# A nanobody on the helical face of a NadR-like protein

## The target face

The surface covered here is built from helices. It offers greasy and aromatic side chains (tyrosine, methionine, isoleucine, proline, tryptophan), with a few charged and polar groups among them. The target is a NadR-like protein from Desulfovibrionaceae, and the binder is a nanobody, a single antibody domain that reaches its target mainly through three loops, CDR1, CDR2 and CDR3. Structures and outcomes alike are computed, not measured: each verdict on binding comes from how a structure prediction model judged the interface.

Target sequence: MPTRIVILGSESTGKTTLAIKLAEYFKVDFAKEYLREYFEMKNGILTIDDAIPIAMGQLENERLLEKKGYAPLICDTDIISSIVYSKYYFGKCPAWIEDQFSKRSRTHYLLCDIDVPWVADGQRDKPEKREHMQNLFLNELRARNMSFDIISGDIETRLEKSVSIISDL

Starting nanobody: QVQLVESGGGLVQAGGSLRLSCAASGSTDSILFMGWYRQAPGKERELVAAILISDGLPYYADSVKGRFTISRDNAKNTVYLQMNSLKPEDTAVYYCAALRRLTAPFYWGQGTQVTVSS

Predicted starting complex, target first:
């Protein structure tokens, strides 16, 4: 039975909203996406040298919740995002991140679909970037033979489906 | 607020060793990891080594693997960088850094000079 439920998807797909709702349902906290905090600190200017601190921050957020003994462990992304974004923006991913990904505990991914009903912050005029990033995440999950489901619909539908999936794991 | 105090820099011959220390004080409860960056003259600052606070998982840049070891004394909130087999290209100002979970910026030490002569 997997111990880690990772909500995955590009920006403005409703990832964090689903993570919040799942954490509320299971009465746990969730590991927040560290990239958002790091990105704001750097005023949105990232290089390949930022991939390591971002991945370390993400890992530590998860480890702190693991120490609290939460089950399921709900994560707003994990270091697979570091792999996808590093490859997309820099053409490569640091070997250390690959090594840490290979050592992850059992994981199931919930990939948020791009059909989110929520208004995205200033990103509505670039829908093809969301679709492209969705394909990159999907391709990575498939290439690595990861366990995942695609989650679509409004937040209540997503929550119901996600809870059902997690219960059957 | 976090304060970082570094020590242990200096001048050393190539092939020699130095040990850097960084003591963290203040509001340390939200630190995700601590580490060492370095900046040589005319170069960009680079991450050299880092360690997760929760379980001590280390990271090392390729240029220092096998030569440098990062460790942490949890009781003292102190991080150490053991630098062995030093080369002239390791010459730089070494900055201790702490990265927090919340929106606080990187916390930086004042830097300590490491100079490796040939």
């Amino acid at each position: 039975m997997p111990t880690r439920i990772v909500i995955l998807g590009s920006e403005s797909t409703g990832k964090t909203t689903l993570a919040i709702k799942l954490a509320e349902y299971f009465k746990v906290d969730f590991a927040k996406e560290y990239l958002r905090e790091y990105f704001e600190m750097k005023n949105g200017i990232l290089t390949i040298d930022d991939a390591i601190p971002i991945a370390m921050g993400q890992l530590e957020n998860e480890r702190l919740l693991e120490k609290k003994g939460y089950a399921p462990l709900i994560c707003d992304t994990d270091i697979i995002s570091s792999i996808v974004y590093s490859k997309y923006y820099f053409g490569k991913c640091p070997a250390w991140i690959e090594d840490q990904f290979s050592k992850r505990s059992r994981t199931h991914y919930l990939l948020c679909d791009i059909d989110v009903p929520w208004v995205a912050d200033g990103q509505r005029d670039k829908p093809e970037k969301r679709e492209h990033m969705q394909n990159l995440f999907l391709n990575e999950l498939r290439a690595r033979n990861m366990s995942f489901d695609i989650i679509s619909g409004d937040i209540e539908t997503r929550l119901e489906k996600s809870v059902s999936i997690i219960s059957d794991l | 607020q976090v304060q970082l105090v570094e020590s242990g820099g200096g001048l050393v011959q190539a092939g020699g060793s130095l040990r850097l220390s960084c003591a963290a004080s203040g509001s340390t409860d939200s630190i995700l990891f601590m580490g060492w960056y370095r900046q040589a003259p005319g170069k960009e600052r680079e991450l050299v080594a880092a360690i997760l606070i929760s379980d001590g998982l280390p990271y090392y840049a390729d240029s220092v693997k096998g030569r440098f070891t990062i460790s942490r004394d949890n009781a003292k909130n102190t991080v150490y960088l053991q630098m062995n087999s030093l080369k002239p290209e390791d010459t730089a100002v070494y900055y201790c850094a702490a990265l927090r979970r919340l929106t606080a910026p990187f916390y930086w030490g004042q830097g300590t000079q490491v100079t490796v002569s040939s």

Residues are numbered sequentially along each chain as shown. In the starting model, the binder's L32 and F33 (CDR1) sit on the target, L32 against Y34 and E60 and F33 against P53 and M56. From CDR2, A50 and L52 cover M56, Y59 lies among I52, M56 and W96, and L57 rests on W96 and Q100. S54 hydrogen-bonds to E60, while D55 forms a salt bridge with R63. From CDR3, L99 and F106 meet Y38 and M41. Each trial below changes the running best, which at first is this starting design.

## CDR1 and CDR2 along Y34, E60 and R63

Trial 1 makes the substitution I53L in CDR2. For I53L, the model expects binding to hold, and the running best stays as it is. I53 only grazes the target's E60, and L53 does the same. The two side chains are equally greasy and nearly equal in size, so the small effect is probably just what such a swap at the rim should give.

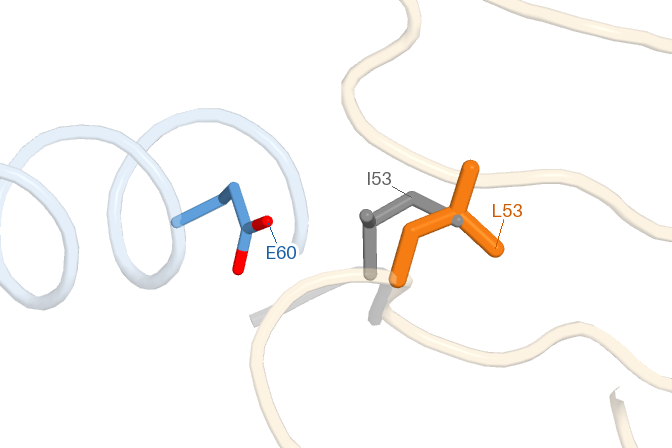
Close-up of I53L near the target's E60, with the old side chain in gray, the new one in orange and the target's residues in blue. In every panel, a dashed line is a polar contact in that particular model; the text counts only contacts that most of the models share.

Trial 2 makes the substitution L32R in CDR1. If L32R is made, binding to the target is likely to be comparable, so L32 is kept. L32 lies against the target's Y34 and E60. R32 gives up Y34, stays on E60, and adds contact with L64 and a hydrogen bond to N61. A long, positively charged side chain suits an acidic residue such as E60, and that gain may roughly offset the greasy contact lost at Y34.

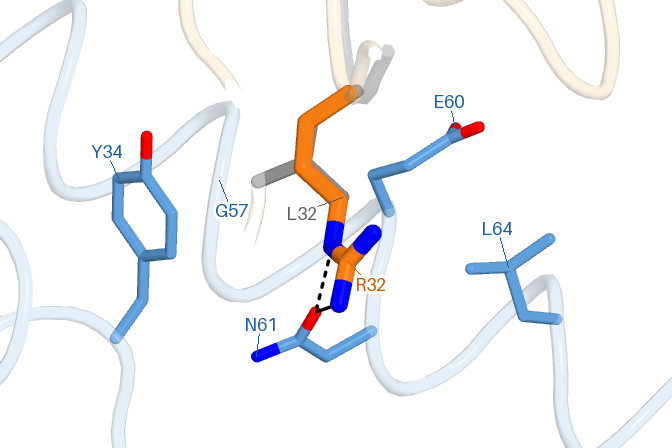
Close-up of L32R with the target's Y34, G57, E60, N61 and L64.

Trial 3 combines three substitutions, I31S in CDR1 with D55W and L57N in CDR2. Judged against the running best, the triple variant's predicted hold on the target is looser, and none of the three is carried forward. I31 merely grazes E60, and S31 has no steady contact. W55 still covers the target's R63 but cannot keep the salt bridge that D55 makes there. L57 rests on W96 and Q100, whereas N57 only skims that area. Elsewhere, the backbone hydrogen bond from S54 to E60 and the contact of Y59 with M56 disappear. Putting a polar side chain in a greasy spot beside W96 is a plausible part of the cost, but the trial cannot divide the blame.

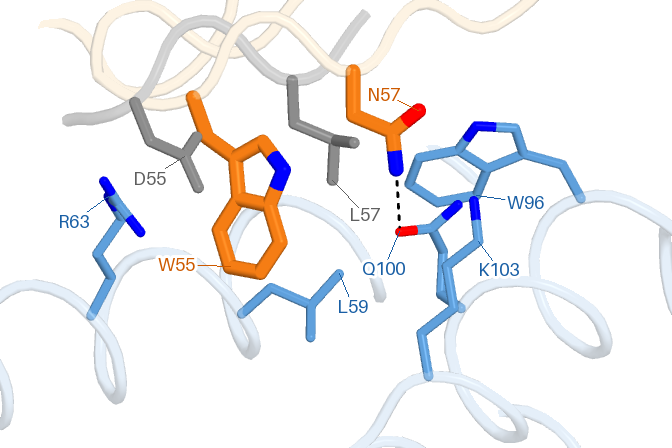
Close-up of L57N and D55W with the target's L59, R63, W96, Q100 and K103.

## Position 33 and its surroundings near P53 and M56

Trial 4 pairs F33L in CDR1 with R101L in CDR3. For F33L with R101L, the model expects binding to rise, and both substitutions enter the running best. L33 covers the target's P53 and M56 just as F33 does, with a smaller side chain that is still greasy. R101 only brushes N61, and L101 has no steady contact in this model. Around them, the backbone of L47 gains a hydrogen bond to D49 and F106 gains contact with P53, while the S54 backbone bond to E60 and the Y59 contact with M56 are lost. The smaller residue at 33 may let its neighbors settle closer, though the pair was tried only together.

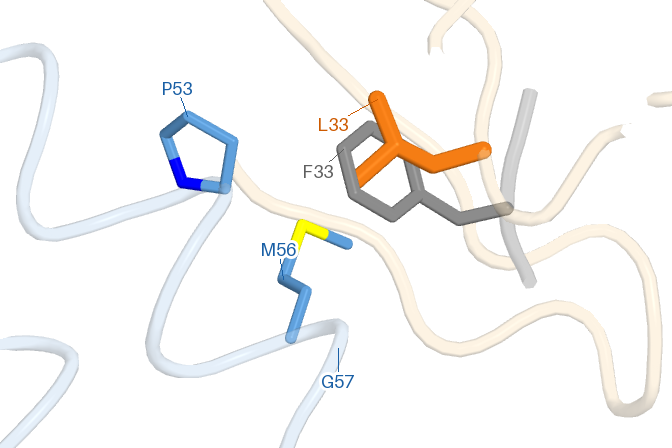
Close-up of F33L with the target's P53, M56 and G57.

Trial 5 combines L32V in CDR1, Y59V in CDR2 and A104M in CDR3. If all three are made, binding to the target is likely to be far poorer, and the running best is unchanged. Before the change, L32 lies on Y34 and E60, Y59 lies on I52 and W96, and A104 touches nothing steadily. Afterwards the model cannot place the binder with any confidence, so there are no new contacts to read. Valine is smaller than either residue it replaces at 32 and 59, and lost contact area is a reasonable suspect, with the share of each substitution unknown.

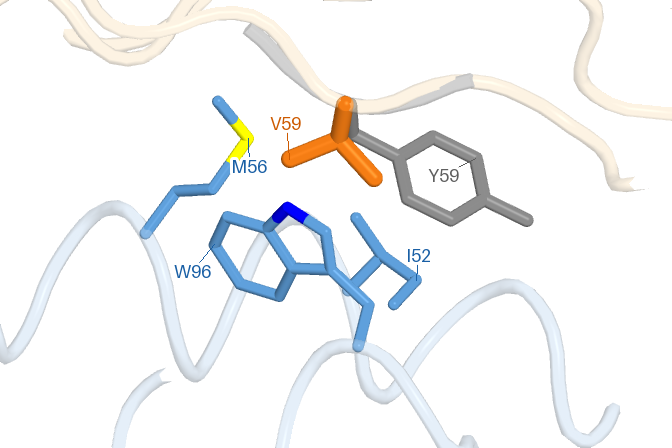
Close-up of Y59V, laid onto the earlier design's pose, with the target's I52, M56 and W96.

Trial 6 combines L33W in CDR1, D55W in CDR2 and L99V in CDR3. Judged against the running best, this variant's predicted hold on the target is much looser, and L33, D55 and L99 all stay. W33 still covers P53 and M56. W55 reaches L59 as well as R63, but the salt bridge to R63 is gone. V99 only grazes Y34, where L99 made fuller contact, and F106 comes away from P53. One possible reading is that the bulk of tryptophan at 33 crowds its surroundings, but no single substitution can be blamed.

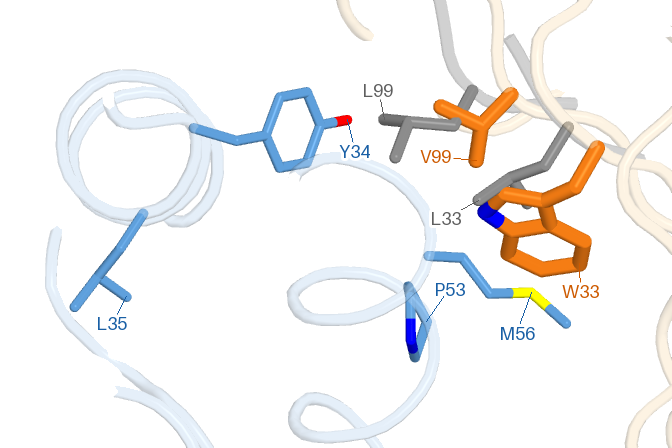
Close-up of L99V and L33W with the target's Y34, L35, P53 and M56.

## CDR3 around Y38, M41 and P53

Trial 7 combines three CDR3 substitutions, R100L, A104K and F106W. For this trio, the model expects binding to rise, and all three join the running best. L100 grazes the target's Y34 much as R100 did, and K104 now comes near M41. The clearest change is at 106: W106 keeps the contact with P53 and adds a hydrogen bond to Y38. Tryptophan offers a broad aromatic surface and a polar N–H, which phenylalanine lacks, so it can do both jobs. L99 loses its contact with Y34 in exchange. W106 is the likeliest contributor, but it was not tested alone.

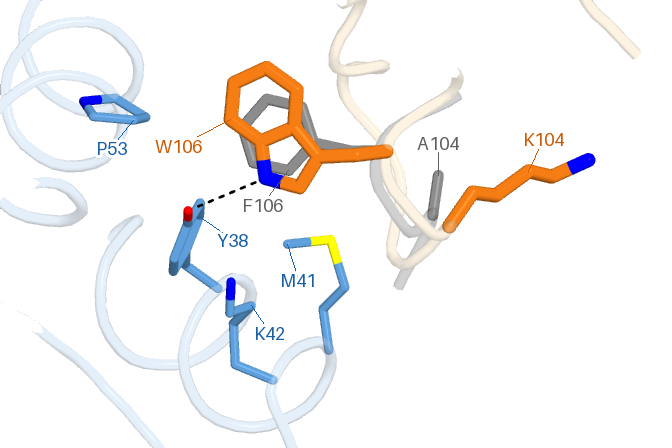
Close-up of F106W and A104K with the target's Y38, M41, K42 and P53.

Trial 8 pairs Y59F in CDR2 with L101P in CDR3. If both are made, binding to the target is likely to be far poorer, and neither is kept. F59 sits on I52 and W96 as Y59 does, and even adds M56. P101 grazes Y34 and E37 but no longer E60. S54 gains a backbone hydrogen bond to E60 and L99 regains Y34, while L32 loses G57. The listed contacts don't account for so large a drop. Proline does restrict a loop's backbone, which may matter at 101, but the loss of the tyrosine hydroxyl cannot be ruled out.

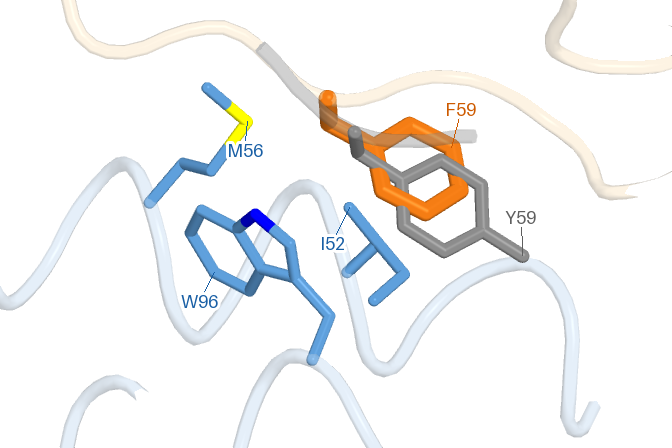
Close-up of Y59F with the target's I52, M56 and W96.

Trial 9 pairs I51V in CDR2 with L99F in CDR3. Judged against the running best, the paired variant's predicted hold on the target is much looser, and I51 and L99 remain. V51 grazes M56 just as I51 does. L99 lies on Y38 and M41, but F99 shifts to P53, and W106 loses both its contact with P53 and its hydrogen bond to Y38. Several contacts appear elsewhere: Y59 on M56, P105 on Y38, and a backbone hydrogen bond from L100 to Y34. They do not make up the difference. The larger ring at 99 probably competes with W106 for space.

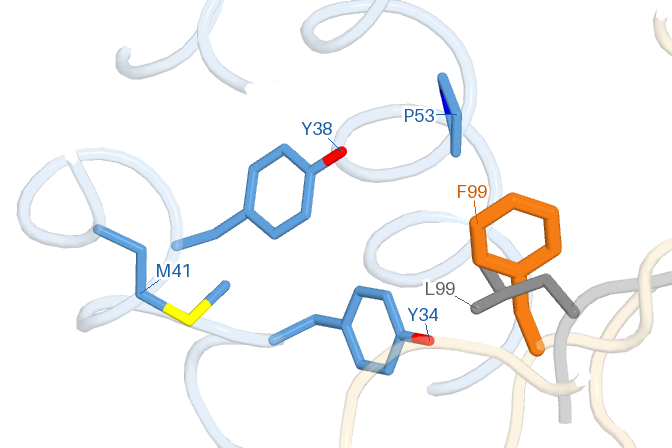
Close-up of L99F with the target's Y34, Y38, M41 and P53.

## Positions 54 and 55 beside E60 and R63

Trial 10 makes the substitution D55T in CDR2. For D55T, the model expects binding to rise, and T55 enters the running best. This is the only change, so the credit is its own. The reason is less obvious: D55 holds a salt bridge with the target's R63, and T55 only grazes that residue. L101 gains contact with E60, but the contacts do not clearly show why giving up a salt bridge should pay.

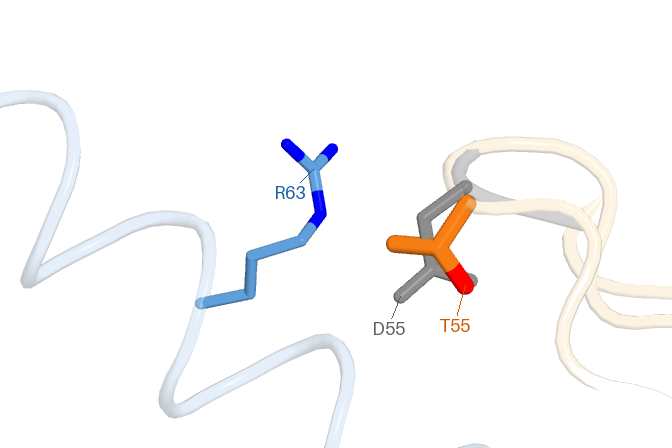
Close-up of D55T with the target's R63.

Trial 11 makes the substitution S54E in CDR2. If S54E is made, binding to the target is likely to be poorer, and S54 stays. S54 hydrogen-bonds to both E60 and R63. E54 forms a salt bridge with R63 but loses the bond to E60, and L101 loses its contact with E60 too. A second negative charge near E60 is a likely drawback, since like charges repel.

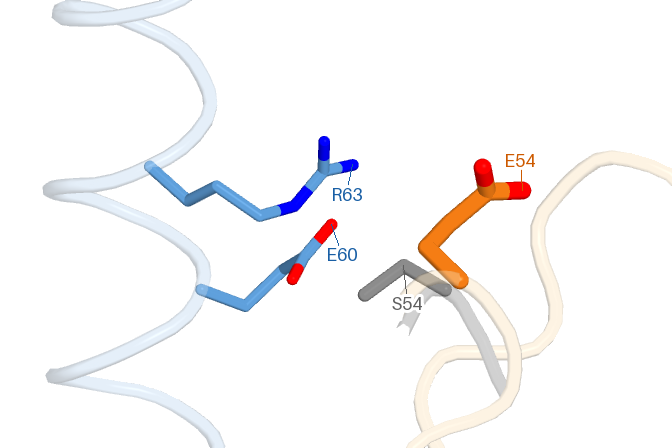
Close-up of S54E with the target's E60 and R63.

## Positions 102 and 59

Trial 12 pairs D29S in CDR1 with L102R in CDR3. Judged against the running best, this variant's predicted hold on the target is neither firmer nor looser, and neither substitution is adopted. Position 29 has no steady contact before or after. L102 has none either, whereas R102 hydrogen-bonds to the target's N61. That added bond seems to bring no net benefit.

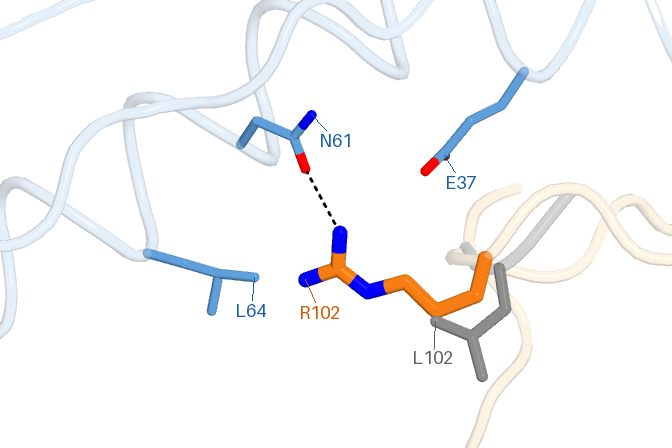
Close-up of L102R with the target's E37, N61 and L64.

Trial 13 pairs S54Q with Y59L, both in CDR2. For this pair, the model expects binding to fall sharply, and the running best is unchanged. S54 has its hydrogen bonds to E60 and R63, and Y59 its contact with I52 and W96. With Q54 and L59 in place, the model finds no placement it trusts, so what replaces those contacts is unknown. Leucine is greasy but lacks the aromatic ring and hydroxyl of tyrosine, which may matter beside W96.

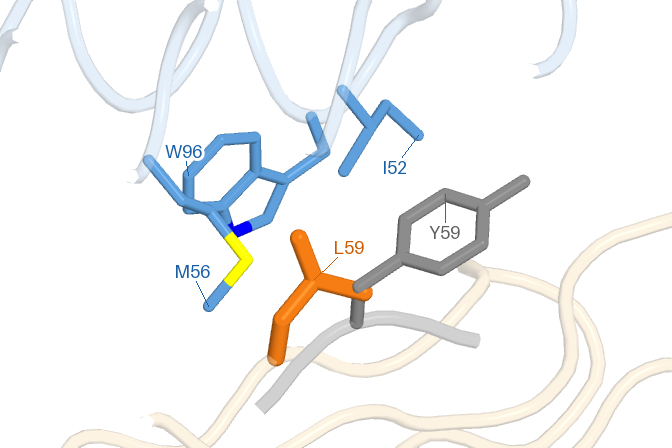
Close-up of Y59L with the target's I52, M56 and W96.

Trial 14 makes the substitution L102R alone. If L102R is made, binding to the target is likely to be comparable, and L102 stays. Here R102 forms a salt bridge with the target's E37 but also lies close to K32, another positive charge. The backbone of L101 gains a hydrogen bond to Y34. Attraction to E37 may be partly cancelled by repulsion from K32.

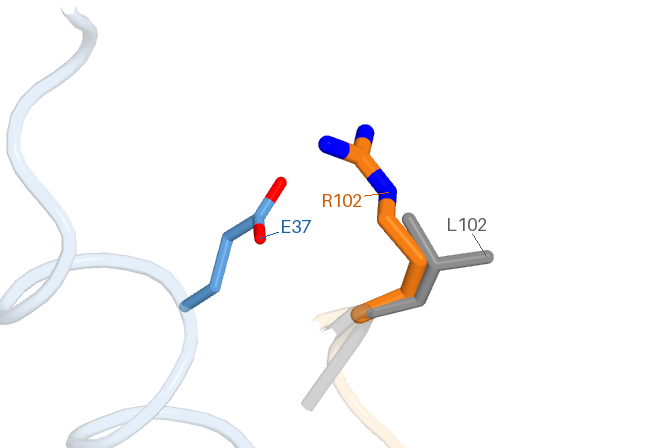
Close-up of L102R with the target's E37.

Trial 15 pairs T28I in CDR1 with L102R in CDR3. Judged against the running best, the pair's predicted hold on the target is neither firmer nor looser, and neither is carried forward. Position 28 touches nothing steadily in either form, and R102 now only grazes N61 and L64. Across its three appearances R102 finds a different partner each time, which suggests that it has no settled place on this surface.

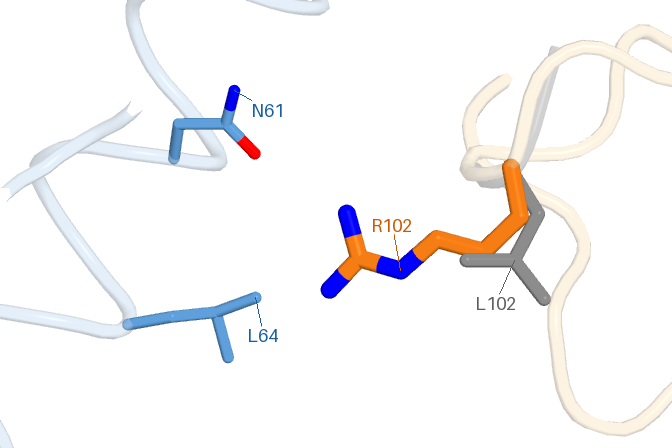
Close-up of L102R with the target's N61 and L64.

## The resulting interface

The best design is the running best left by trial 10. It carries F33L, D55T, R100L, R101L, A104K and F106W, and is predicted to bind far better than the starting nanobody, through an interface the model places with confidence.

Final nanobody: QVQLVESGGGLVQAGGSLRLSCAASGSTDSILLMGWYRQAPGKERELVAAILISTGLPYYADSVKGRFTISRDNAKNTVYLQMNSLKPEDTAVYYCAALLLLTKPWYWGQGTQVTVSS

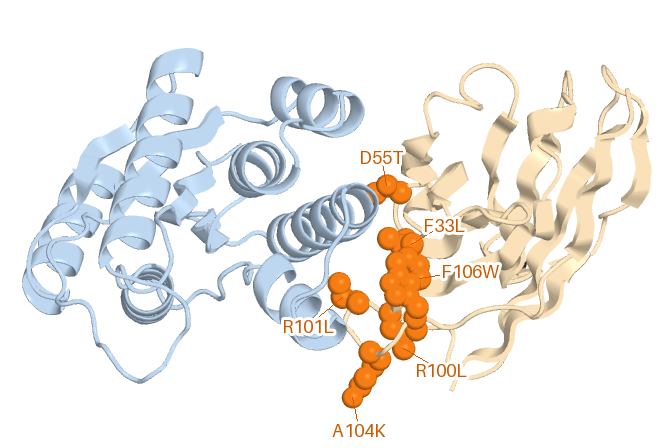
The whole final complex, with the target in pale blue, the binder in pale orange and the side chains that differ from the start as orange spheres.

## What this target wants from a binder

The predictions favor a mostly greasy interface with a few well-placed polar contacts. At its center, the target's P53 and M56 suit a mid-sized greasy residue at binder position 33: leucine arrives in a favorable pair, and tryptophan in a very unfavorable trio. Y59, against I52 and W96, looks worth keeping, since valine, phenylalanine and leucine all appear in sharply worse variants, though never alone. L57, beside W96 and Q100, probably also wants to stay greasy.

In CDR3, W106 pairs greasy contact at P53 with a hydrogen bond to Y38, and L99 seems to fit beside it. Both a smaller valine and a larger phenylalanine at 99 come with large predicted losses, again in company. L101 lies on Y34 and E60 in the final model, and proline there is best avoided.

Near E60 and R63, the small, polar S54 serves well, and glutamate in its place is predicted to hurt. At 55, threonine is favored over aspartate even without the salt bridge, while tryptophan appears only in losing combinations. Adding charge is no sure gain: arginine at 32 or 102 finds polar partners, yet leaves predicted binding about where it was.